The target is the large ribosomal subunit protein uL13 from an archaeon of the TACK group. Its site consists mainly of helices, with a short stretch of strand and nearby loops, and mixes charged side chains with nonpolar patches.

Target sequence: MTVIDAENSIAGRLASIVAKRLLEGERIIIVNAEKAVISGNRKSVINEFKSMLEIKTLRNPKRGPKRSRRPDKILKDIVWGMLPKHNYRGRSAFKRLKVYIGFPDEFKKFKVEKIAEADISRLKGKYVYLGDVAKEIGWRGL

The binder is an antibody Fv, and its starting sequence is: VH: QVQLVQSGAEVKKPGASVKVSCKAFGYTFTVYNIHWVRQAPGQGLEWVGWIDPNDGETNYAQKFQGRVTMTRDTSISTAYMELSRLRSDDTAVYYCARFNLMYEKLDIWGQGTMVTVSS VL: DIQMTQSPSSVSASVGDRVTIACRASESIGLPLNWYQQRPGKAPQLLIYAASVLASGVPSRFSGSGSGTDFTLTINSLQPEDFATYYCQQYDDEPLTFGGGTKLEIK

Modelled complex:
């Protein structure tokens, strides 16, 4: 079992590494999901997430995928988007993933890994925290 | 079906301007940035810039600063790229492409618009 | 600007072959490296994003790997429809830049 800290990590880049390691058989816990970032203009990122909610509620809510307003579920959904969805391998990999808001005490005894390749220091442009995106689309916060 | 449909081919003289359109179908136009990429005959791909259709914010490659203007009309889900003071080396296919901010990818491309600049 | 260098510029191969295409960034970019396929007379199509994630509908014979400065695209067991030009592209910094392309031709 591997504990990964998402704080100041670029969500899409973190998710790609996590997806790969899940497919390799790792069990992964992600903490501090609300402190992951999305690269881009704040307003544009928020509108992207709002549109995903609008598509589900307007087009066909029974058939559309459920979109969460919580940062842990959002980050988990990003990882799901990078896994093979139509076979056992991808579904099994996804079951090995758990994602949390904040840092639960039960995991503080484990060695925590940071993914250098996803670090925010790689961004030269604008970004927004996933927790801030989530609040703008209806999450009440911590 | 998600797609981008561009305006037809253009033939222009040096010094003129061209305005290429890119109409979005099957998704909410204002959600994704639209990038413009060109390809001279027999050559590779060159990034021109992007527009955020939500607020009209733009960013242009330094090479095109002062000659390119990107706009949009959200009521008809259409992005535009205008290139002025055309030169013969502006002859290229101009593509629009949708950029997904979450996954950082150009996932849907228009069919391309050939712009030929000749005297 | 981050320069992307592809090698080889062209490769001849037969149906069933395994082909590897290299892409090198002039400075470390981490993971924001995409691959596109362009068939003759067509627009580019996204093949791989984030160095290794297959785009929707892309066959499993395609794979990507690498991080930092060195990236590869591998095609296992070439099919007739795979004869095209392949471009890498970085999004670590603007301007977005593409490799020069690799033309994959039938032997």
């Amino acid at each position: 079992m591997t504990v990964i800290d998402a704080e100041n990590s670029i969500a899409g880049r973190l998710a790609s590494i996590v997806a790969k390691r899940l497919l390799e058989g790792e069990r992964i816990i992600i903490v501090n999901a609300e402190k992951a970032v999305i690269s881009g203009n704040r307003k544009s990122v928020i509108n992207e997430f709002k549109s995903m909610l609008e598509i589900k509620t307007l087009r066909n809510p029974k058939r559309g995928p459920k979109r969460s307003r919580r940062p842990d579920k959002i980050l988990k959904d990003i990882v799901w988007g990078m896994l093979p969805k139509h076979n056992y391998r991808g579904r099994s990999a996804f079951k090995r993933l758990k994602v949390y808001i904040g840092f639960p005490d039960e995991f503080k005894k484990f060695k925590v890994e940071k993914i250098a390749e996803a670090d925010i220091s790689r961004l030269k442009g604008k970004y927004v925290y996933l927790g801030d995106v989530a609040k703008e689309i209806g999450w009440r916060g911590l | 079906q998600v797609q981008l449909v561009q305006s037809g081919a253009e033939v222009k003289k040096p010094g003129a301007s061209v305005k290429v359109s890119c109409k979005a179908f099957g998704y909410t136009f204002t959600v994704y940035n639209i990038h413009w990429v060109r390809q001279a005959p027999g050559q590779g791909l060159e990034w021109v810039g992007w527009i955020d259709p939500n607020d009209g914010e733009t960013n242009y490659a330094q090479k095109f600063q002062g000659r390119v203007t990107m706009t949009r009309d959200t009521s008809i889900s259409t992005a535009y790229m205008e290139l002025s003071r055309l030169r013969s080396d502006d002859t290229a296919v101009y593509y629009c492409a949708r950029f997904n901010l979450m996954y950082e990818k150009l996932d849907i491309w228009g069919q391309g618009t050939m712009v030929t600049v000749s005297s | 600007d981050i320069q992307m260098t592809q090698s080889p510029s062209s490769v001849s191969a037969s149906v069933g072959d395994r082909v590897t295409i290299a892409c090198r960034a002039s400075e470390s970019i981490g993971l924001p490296l995409n691959w596109y396929q362009q068939r003759p007379g067509k627009a580019p199509q996204l093949l791989i994003y984030a160095a290794s994630v297959l785009a929707s509908g892309v066959p499993s014979r395609f794979s990507g790997s690498g991080s930092g400065t060195d990236f590869t695209l591998t095609i296992n067991s070439l099919q007739p429809e795979d004869f095209a030009t392949y471009y890498c592209q970085q999004y670590d910094d603007e301007p977005l830049t593409f490799g020069g392309g690799t033309k994959l031709e039938i032997k």

All structures are computed, and the effect of each replacement is inferred from those predictions rather than measured. Each variant is compared with the template, the best design up to that point. Numbering runs sequentially along each chain and follows no antibody scheme. In the text, binder residues are marked heavy-chain or light-chain; all others belong to the target.

## Light-chain Gly30Arg

Light-chain Gly30Arg, in CDR-L1, is expected to hurt greatly. The glycine only grazes target Arg122, and with arginine the complex cannot be modelled reliably. A long, positive side chain may be unwelcome beside a target arginine, or the loop may need the flexibility of glycine.

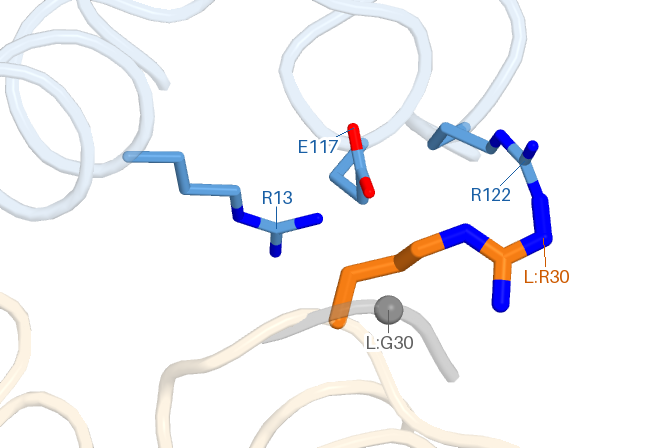
Light-chain Gly30Arg, with the old side chain in gray, the new one in orange and target Arg13, Glu117 and Arg122 in blue. Here and below, any dashes link polar atoms that lie close in one sampled model; the text follows the consensus of the predictions, so the two can differ.

## Light-chain Val53Asn

In CDR-L2, light-chain Val53Asn is expected to hurt severely. Valine rests against target Met82, whereas the variant has no dependable pose from which to read contacts. Asparagine is similar in size, so its polar amide is the likely mismatch with the nonpolar methionine.

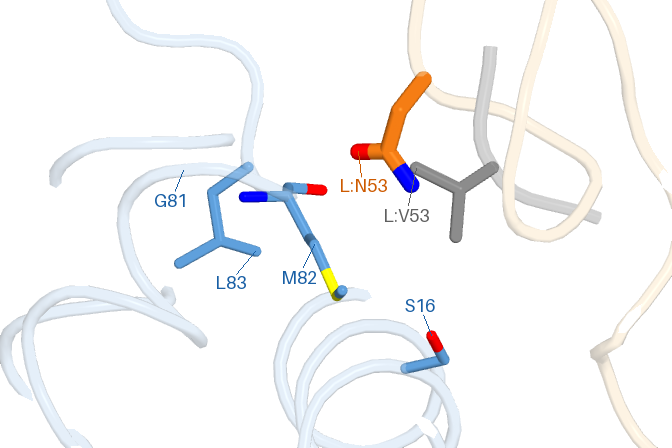
Light-chain Val53Asn beside target Ser16, Gly81, Met82 and Leu83.

## Heavy-chain Glu104Met

The CDR-H3 replacement heavy-chain Glu104Met is expected to hurt by a wide margin. Glutamate forms a salt bridge with target Arg13, which neutral methionine cannot do. Losing that pairing plausibly explains why the position of the antibody becomes uncertain.

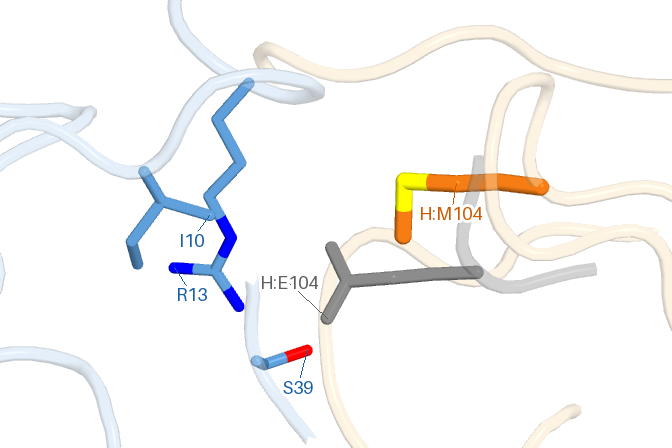
Heavy-chain Glu104Met with target Ile10, Arg13 and Ser39.

## Light-chain Leu31Gly

Light-chain Leu31Gly is expected to hurt badly, so the starting design remains the template. This CDR-L1 leucine lies against Ile17 on a target helix, and no trustworthy arrangement emerges without it. Glycine removes the hydrophobic side chain and may also loosen the loop.

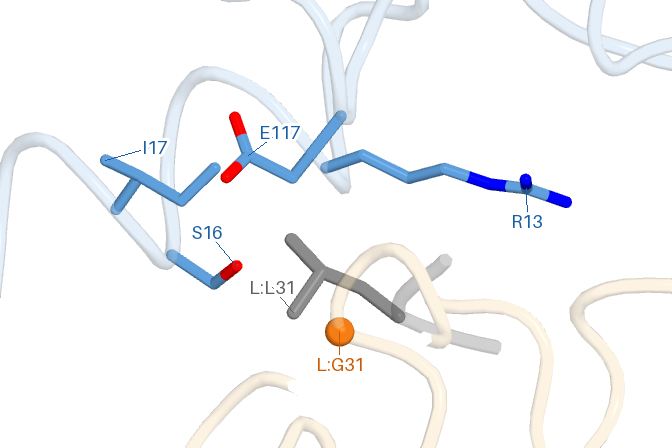
Light-chain Leu31Gly near target Arg13, Ser16 and Ile17.

## Heavy-chain Met102Ile

Heavy-chain Met102Ile, in CDR-H3, is expected to help greatly, and the variant becomes the template. Methionine contacts target Phe49, Met52 and Ile78, while its backbone hydrogen-bonds to Glu48. Isoleucine keeps those nonpolar partners and packs against Glu48 in place of the backbone bond; heavy-chain Asn100 meanwhile gains a hydrogen bond to Glu48. The branched, less flexible side chain probably seats the loop better on this hydrophobic patch.

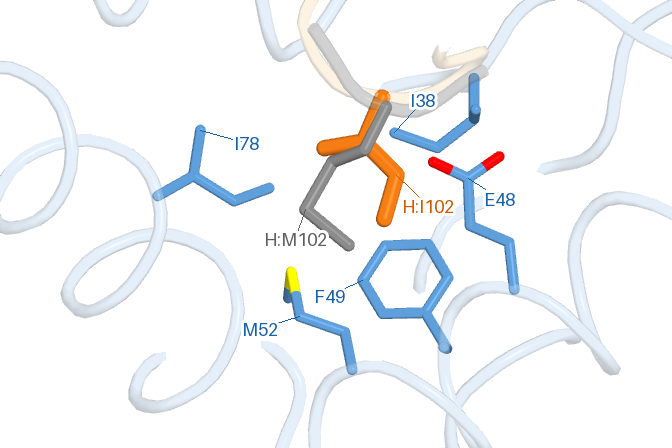
Heavy-chain Met102Ile among target Glu48, Phe49, Met52 and Ile78.

## Heavy-chain Glu104Asp

On the new template, heavy-chain Glu104Asp is expected to hurt severely. Aspartate retains the charge that pairs glutamate with target Arg13, yet the variant cannot be placed with any certainty. Being one methylene shorter, it may fail to reach the arginine. Together with the methionine result, this suggests that both charge and length matter.

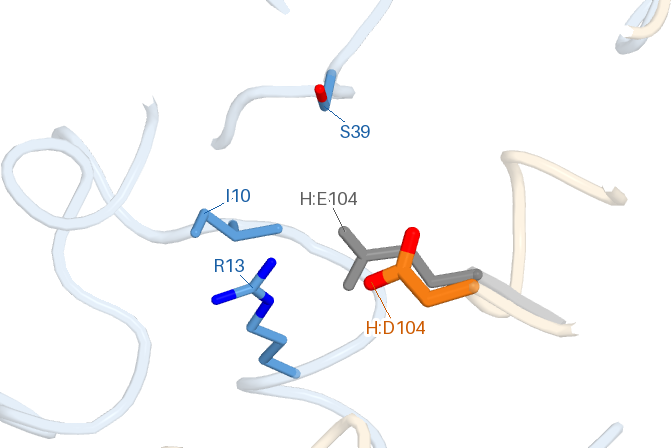
Heavy-chain Glu104Asp laid onto the earlier design's pose, with target Ile10, Arg13 and Ser39.

## Light-chain Pro32Ser

Light-chain Pro32Ser, in CDR-L1, is expected to help and is carried forward. Proline packs against target Arg13, which serine hardly reaches, and the new contacts appear elsewhere. Light-chain Leu31 now also meets Ser16 and Lys20, and the backbone of light-chain Tyr91 hydrogen-bonds to Arg13. Removing the rigid ring may let these residues settle closer to the helix.

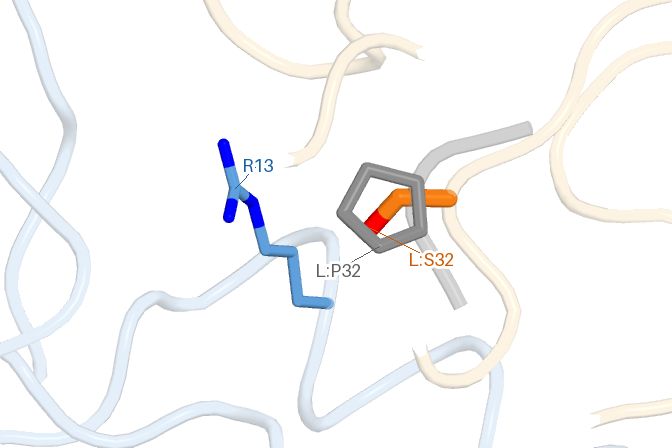
Light-chain Pro32Ser next to target Arg13.

## Heavy-chain Asn100Ser

In CDR-H3, heavy-chain Asn100Ser is expected to help, and it joins the template. Both asparagine and serine hydrogen-bond to target Glu48. With serine, heavy-chain Ile102 regains the backbone bond to Glu48, heavy-chain Leu101 reaches Gly40 and heavy-chain Asp52 meets Asn41, although heavy-chain Tyr103 leaves Ile78. The shorter side chain seems to preserve the bond while allowing a closer fit around it.

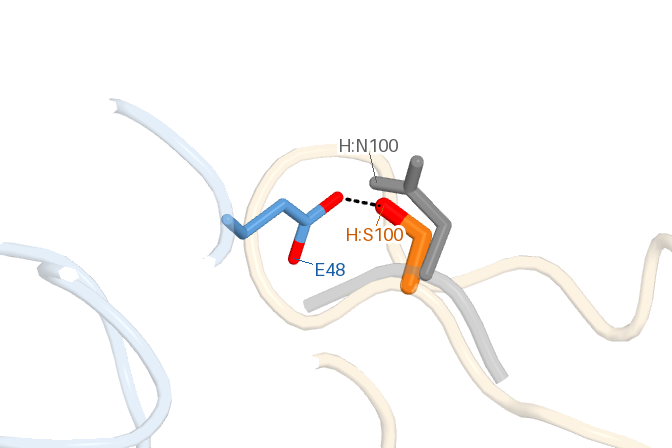
Heavy-chain Asn100Ser with target Glu48.

## Light-chain Asp92Ser

Light-chain Asp92Ser, in CDR-L3, is expected to make little difference, and the template stands. Aspartate forms salt bridges with target Arg13 and Arg122. Serine gives these up but hydrogen-bonds to Arg122 and keeps the backbone bond to Arg13. A neutral polar group therefore appears sufficient here.

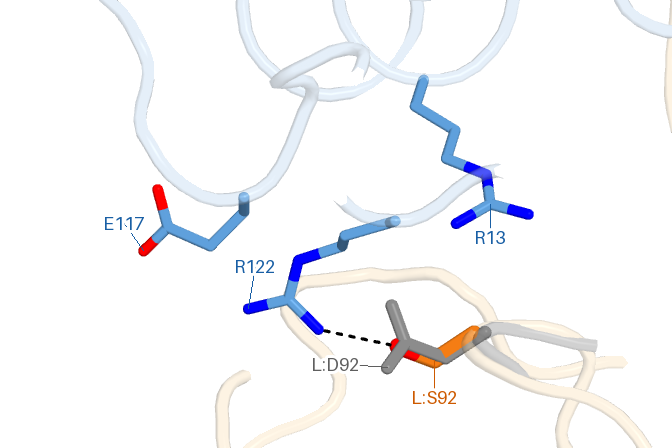
Light-chain Asp92Ser beside target Arg13, Glu117 and Arg122.

## Heavy-chain Tyr32Arg

The CDR-H1 replacement heavy-chain Tyr32Arg is expected neither to help nor to hurt. Arginine lies against target Glu48 as tyrosine does, and adds a salt bridge to it. However, Glu48 loses its contact with heavy-chain Val31 and its bond to the heavy-chain Ile102 backbone, and heavy-chain Asp52 parts from Asn41. These losses may cancel the gain.

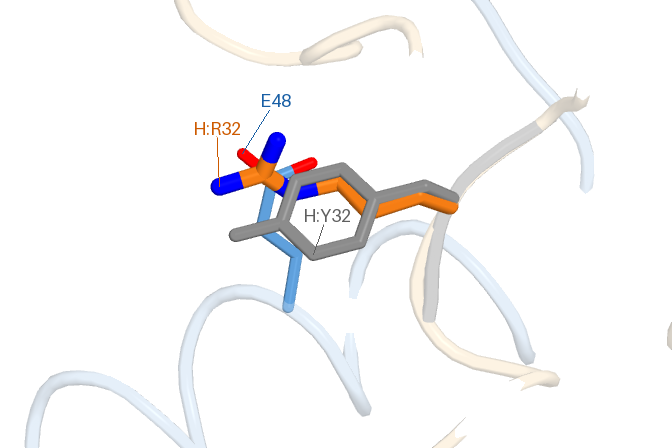
Heavy-chain Tyr32Arg next to target Glu48.

## Heavy-chain Tyr32Lys

Heavy-chain Tyr32Lys is likewise expected to be neutral, so tyrosine stays. Lysine also preserves the packing and forms a salt bridge with target Glu48, while heavy-chain Val31, Asp52 and Leu101 lose contact with target Glu48, Asn41 and Gly40, respectively. Neither positive residue improves on tyrosine, perhaps because CDR-H3 already supplies Glu48 with polar partners.

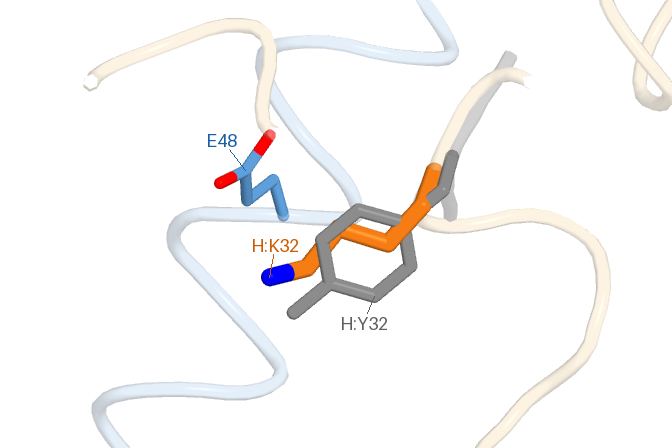
Heavy-chain Tyr32Lys with target Glu48.

## Heavy-chain Leu101His

With heavy-chain Leu101His, in CDR-H3, no appreciable change is expected, and leucine is retained. Either residue covers target Ser44 and Val45 and bonds to Glu48 through its backbone. Histidine exchanges the Gly40 contact for a hydrogen bond to the Ser39 backbone. Heavy-chain Asp52 loses Asn41 and heavy-chain Ile102 loses its backbone bond to Glu48, which may offset the new bond.

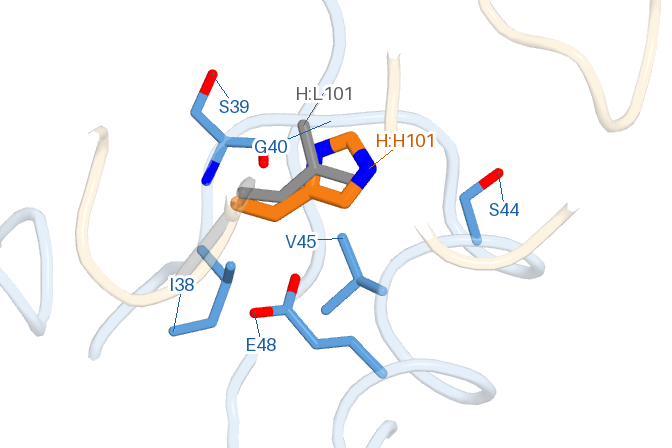
Heavy-chain Leu101His among target Ser39, Gly40, Ser44, Val45 and Glu48.

## Heavy-chain Asn54Glu

Heavy-chain Asn54Glu, in CDR-H2, is expected to leave the design about level and is not adopted. Asparagine leans on target Lys43 and hydrogen-bonds to Ser44. Glutamate stays against Lys43 and trades the hydrogen bond for a salt bridge to that lysine, while heavy-chain Asp52 separates from Asn41. One polar interaction apparently substitutes for the other.

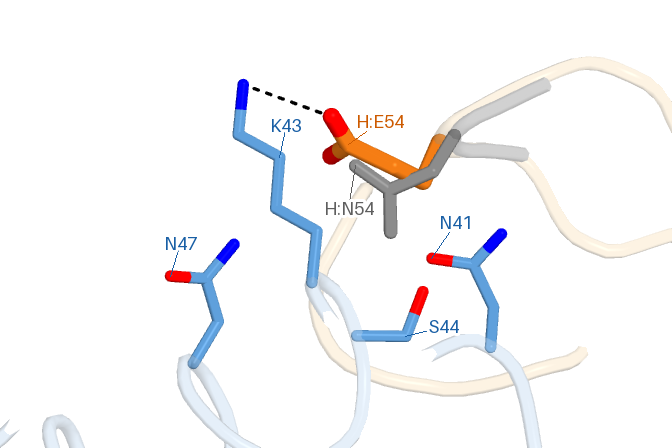
Heavy-chain Asn54Glu near target Asn41, Lys43, Ser44 and Asn47.

## Heavy-chain Asp52Leu

Also in CDR-H2, heavy-chain Asp52Leu is expected to hurt. Aspartate contacts target Asn41 and hydrogen-bonds to Ser44; leucine touches both but cannot form that bond. The bonds from heavy-chain Asn54 to Ser44 and from the heavy-chain Ile102 backbone to Glu48 also disappear, although heavy-chain Tyr103 gains contact with Met52. This polar part of the site seems to need a hydrogen-bonding partner more than nonpolar bulk.

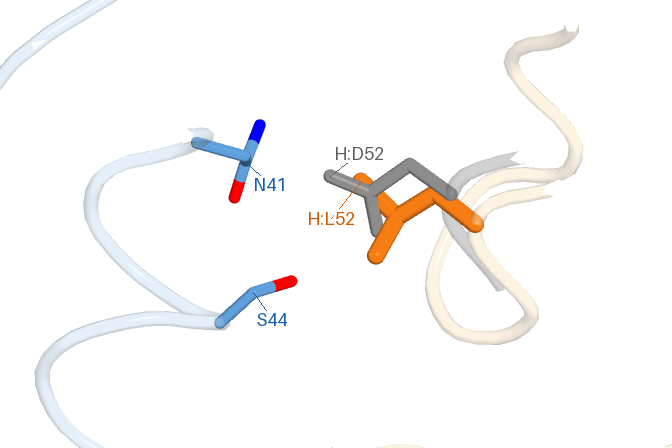
Heavy-chain Asp52Leu beside target Asn41 and Ser44.

## Heavy-chain Ile102Arg

Heavy-chain Ile102Arg is expected to hurt, so isoleucine remains. Arginine keeps the backbone bond to target Glu48 and the contacts with Phe49 and Ile78, adding Met52 and a salt bridge to Glu48. CDR-H2, however, loses the links from heavy-chain Asp52, Asn54 and Asp55 to target Asn41, Ser44 and Lys126, respectively. Those losses, and the cost of placing a charge on a hydrophobic patch, probably outweigh the new salt bridge.

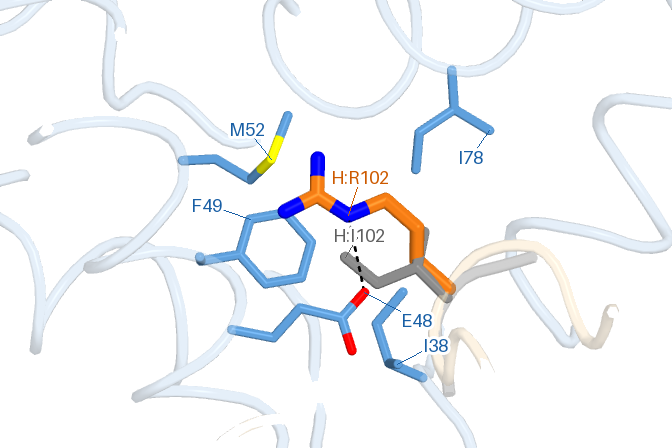
Heavy-chain Ile102Arg among target Glu48, Phe49, Met52 and Ile78.

## Heavy-chain Tyr103Pro

In CDR-H3, heavy-chain Tyr103Pro is expected to hurt greatly. Proline contacts target Met82, as tyrosine does, and also meets Gly12, so the local contacts do not explain the drop. Elsewhere, heavy-chain Ser100 and Asn54 lose their hydrogen bonds to target Glu48 and Ser44, and heavy-chain Asp52 leaves Asn41. Proline restricts the backbone and may distort the loop enough to shift the wider interface.

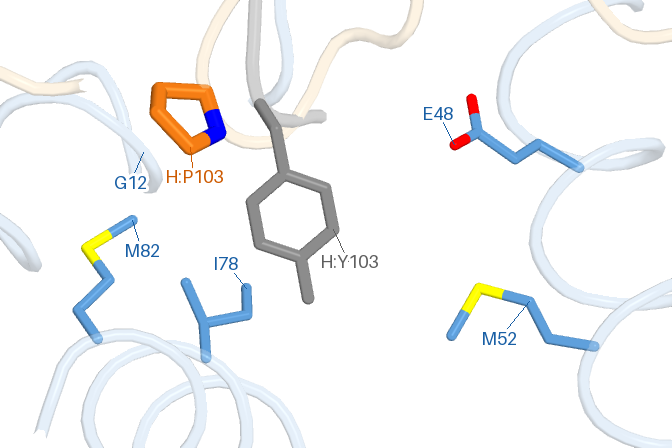
Heavy-chain Tyr103Pro with target Gly12, Glu48, Ile78 and Met82.

## Light-chain Val53Ala

Light-chain Val53Ala is expected to have essentially no effect, and valine is kept. Alanine still touches target Met82. Light-chain Ala50 joins that contact and light-chain Tyr49 hydrogen-bonds to the Gly81 backbone, while heavy-chain Asp52 loses Asn41. Set beside the asparagine variant, made on an earlier template, this suggests that nonpolar character matters more than size here.

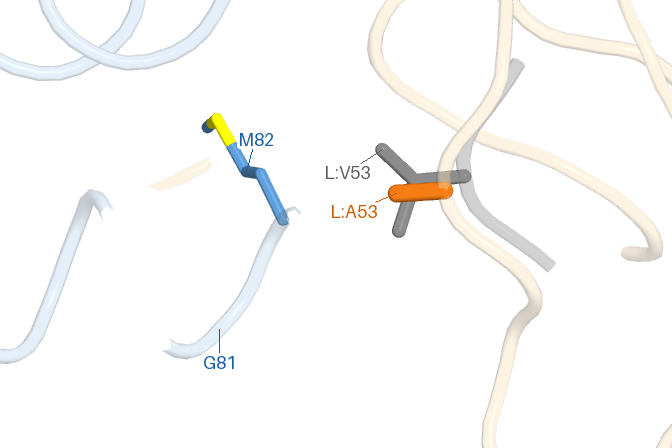
Light-chain Val53Ala next to target Gly81 and Met82.

## The resulting design

The best design carries heavy-chain Asn100Ser/Met102Ile and light-chain Pro32Ser. Together these replacements are expected to help greatly relative to the start, and the interface is predicted with confidence.

Final sequence: VH: QVQLVQSGAEVKKPGASVKVSCKAFGYTFTVYNIHWVRQAPGQGLEWVGWIDPNDGETNYAQKFQGRVTMTRDTSISTAYMELSRLRSDDTAVYYCARFSLIYEKLDIWGQGTMVTVSS VL: DIQMTQSPSSVSASVGDRVTIACRASESIGLSLNWYQQRPGKAPQLLIYAASVLASGVPSRFSGSGSGTDFTLTINSLQPEDFATYYCQQYDDEPLTFGGGTKLEIK

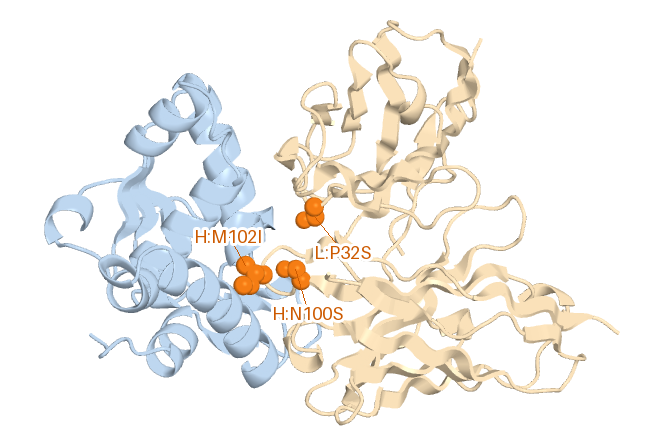
The whole final complex, with the target in pale blue, the binder in pale orange and the side chains that differ from the start as orange spheres.

## What the target wants from a binder

The predictions favor an interface centred on CDR-H3. Target Glu48 is best served by a small hydrogen-bonding side chain at heavy-chain 100 and by the loop backbone that follows. The neighbouring Phe49 and Ile78 suit a branched hydrophobic residue at heavy-chain 102, and Arg13 calls for both the charge and the reach of glutamate at heavy-chain 104.

Around this core, the models favor a hydrogen-bonding aspartate at heavy-chain 52 for Ser44, leucine at light-chain 31 against Ile17, serine over proline at light-chain 32, and a small nonpolar residue at light-chain 53 against Met82. Acidic residues in CDR-H2 and CDR-L3 meet the basic Arg122, Lys124 and Lys126. Heavy-chain 32, 54 and 101 and light-chain 92 tolerate the alternatives tried, and no variant that adds a salt bridge is expected to help.

The predictions argue against arginine at light-chain 30 or heavy-chain 102, glycine at light-chain 31, a polar amide at light-chain 53, nonpolar bulk at heavy-chain 52, proline at heavy-chain 103, and shortening or neutralizing heavy-chain Glu104.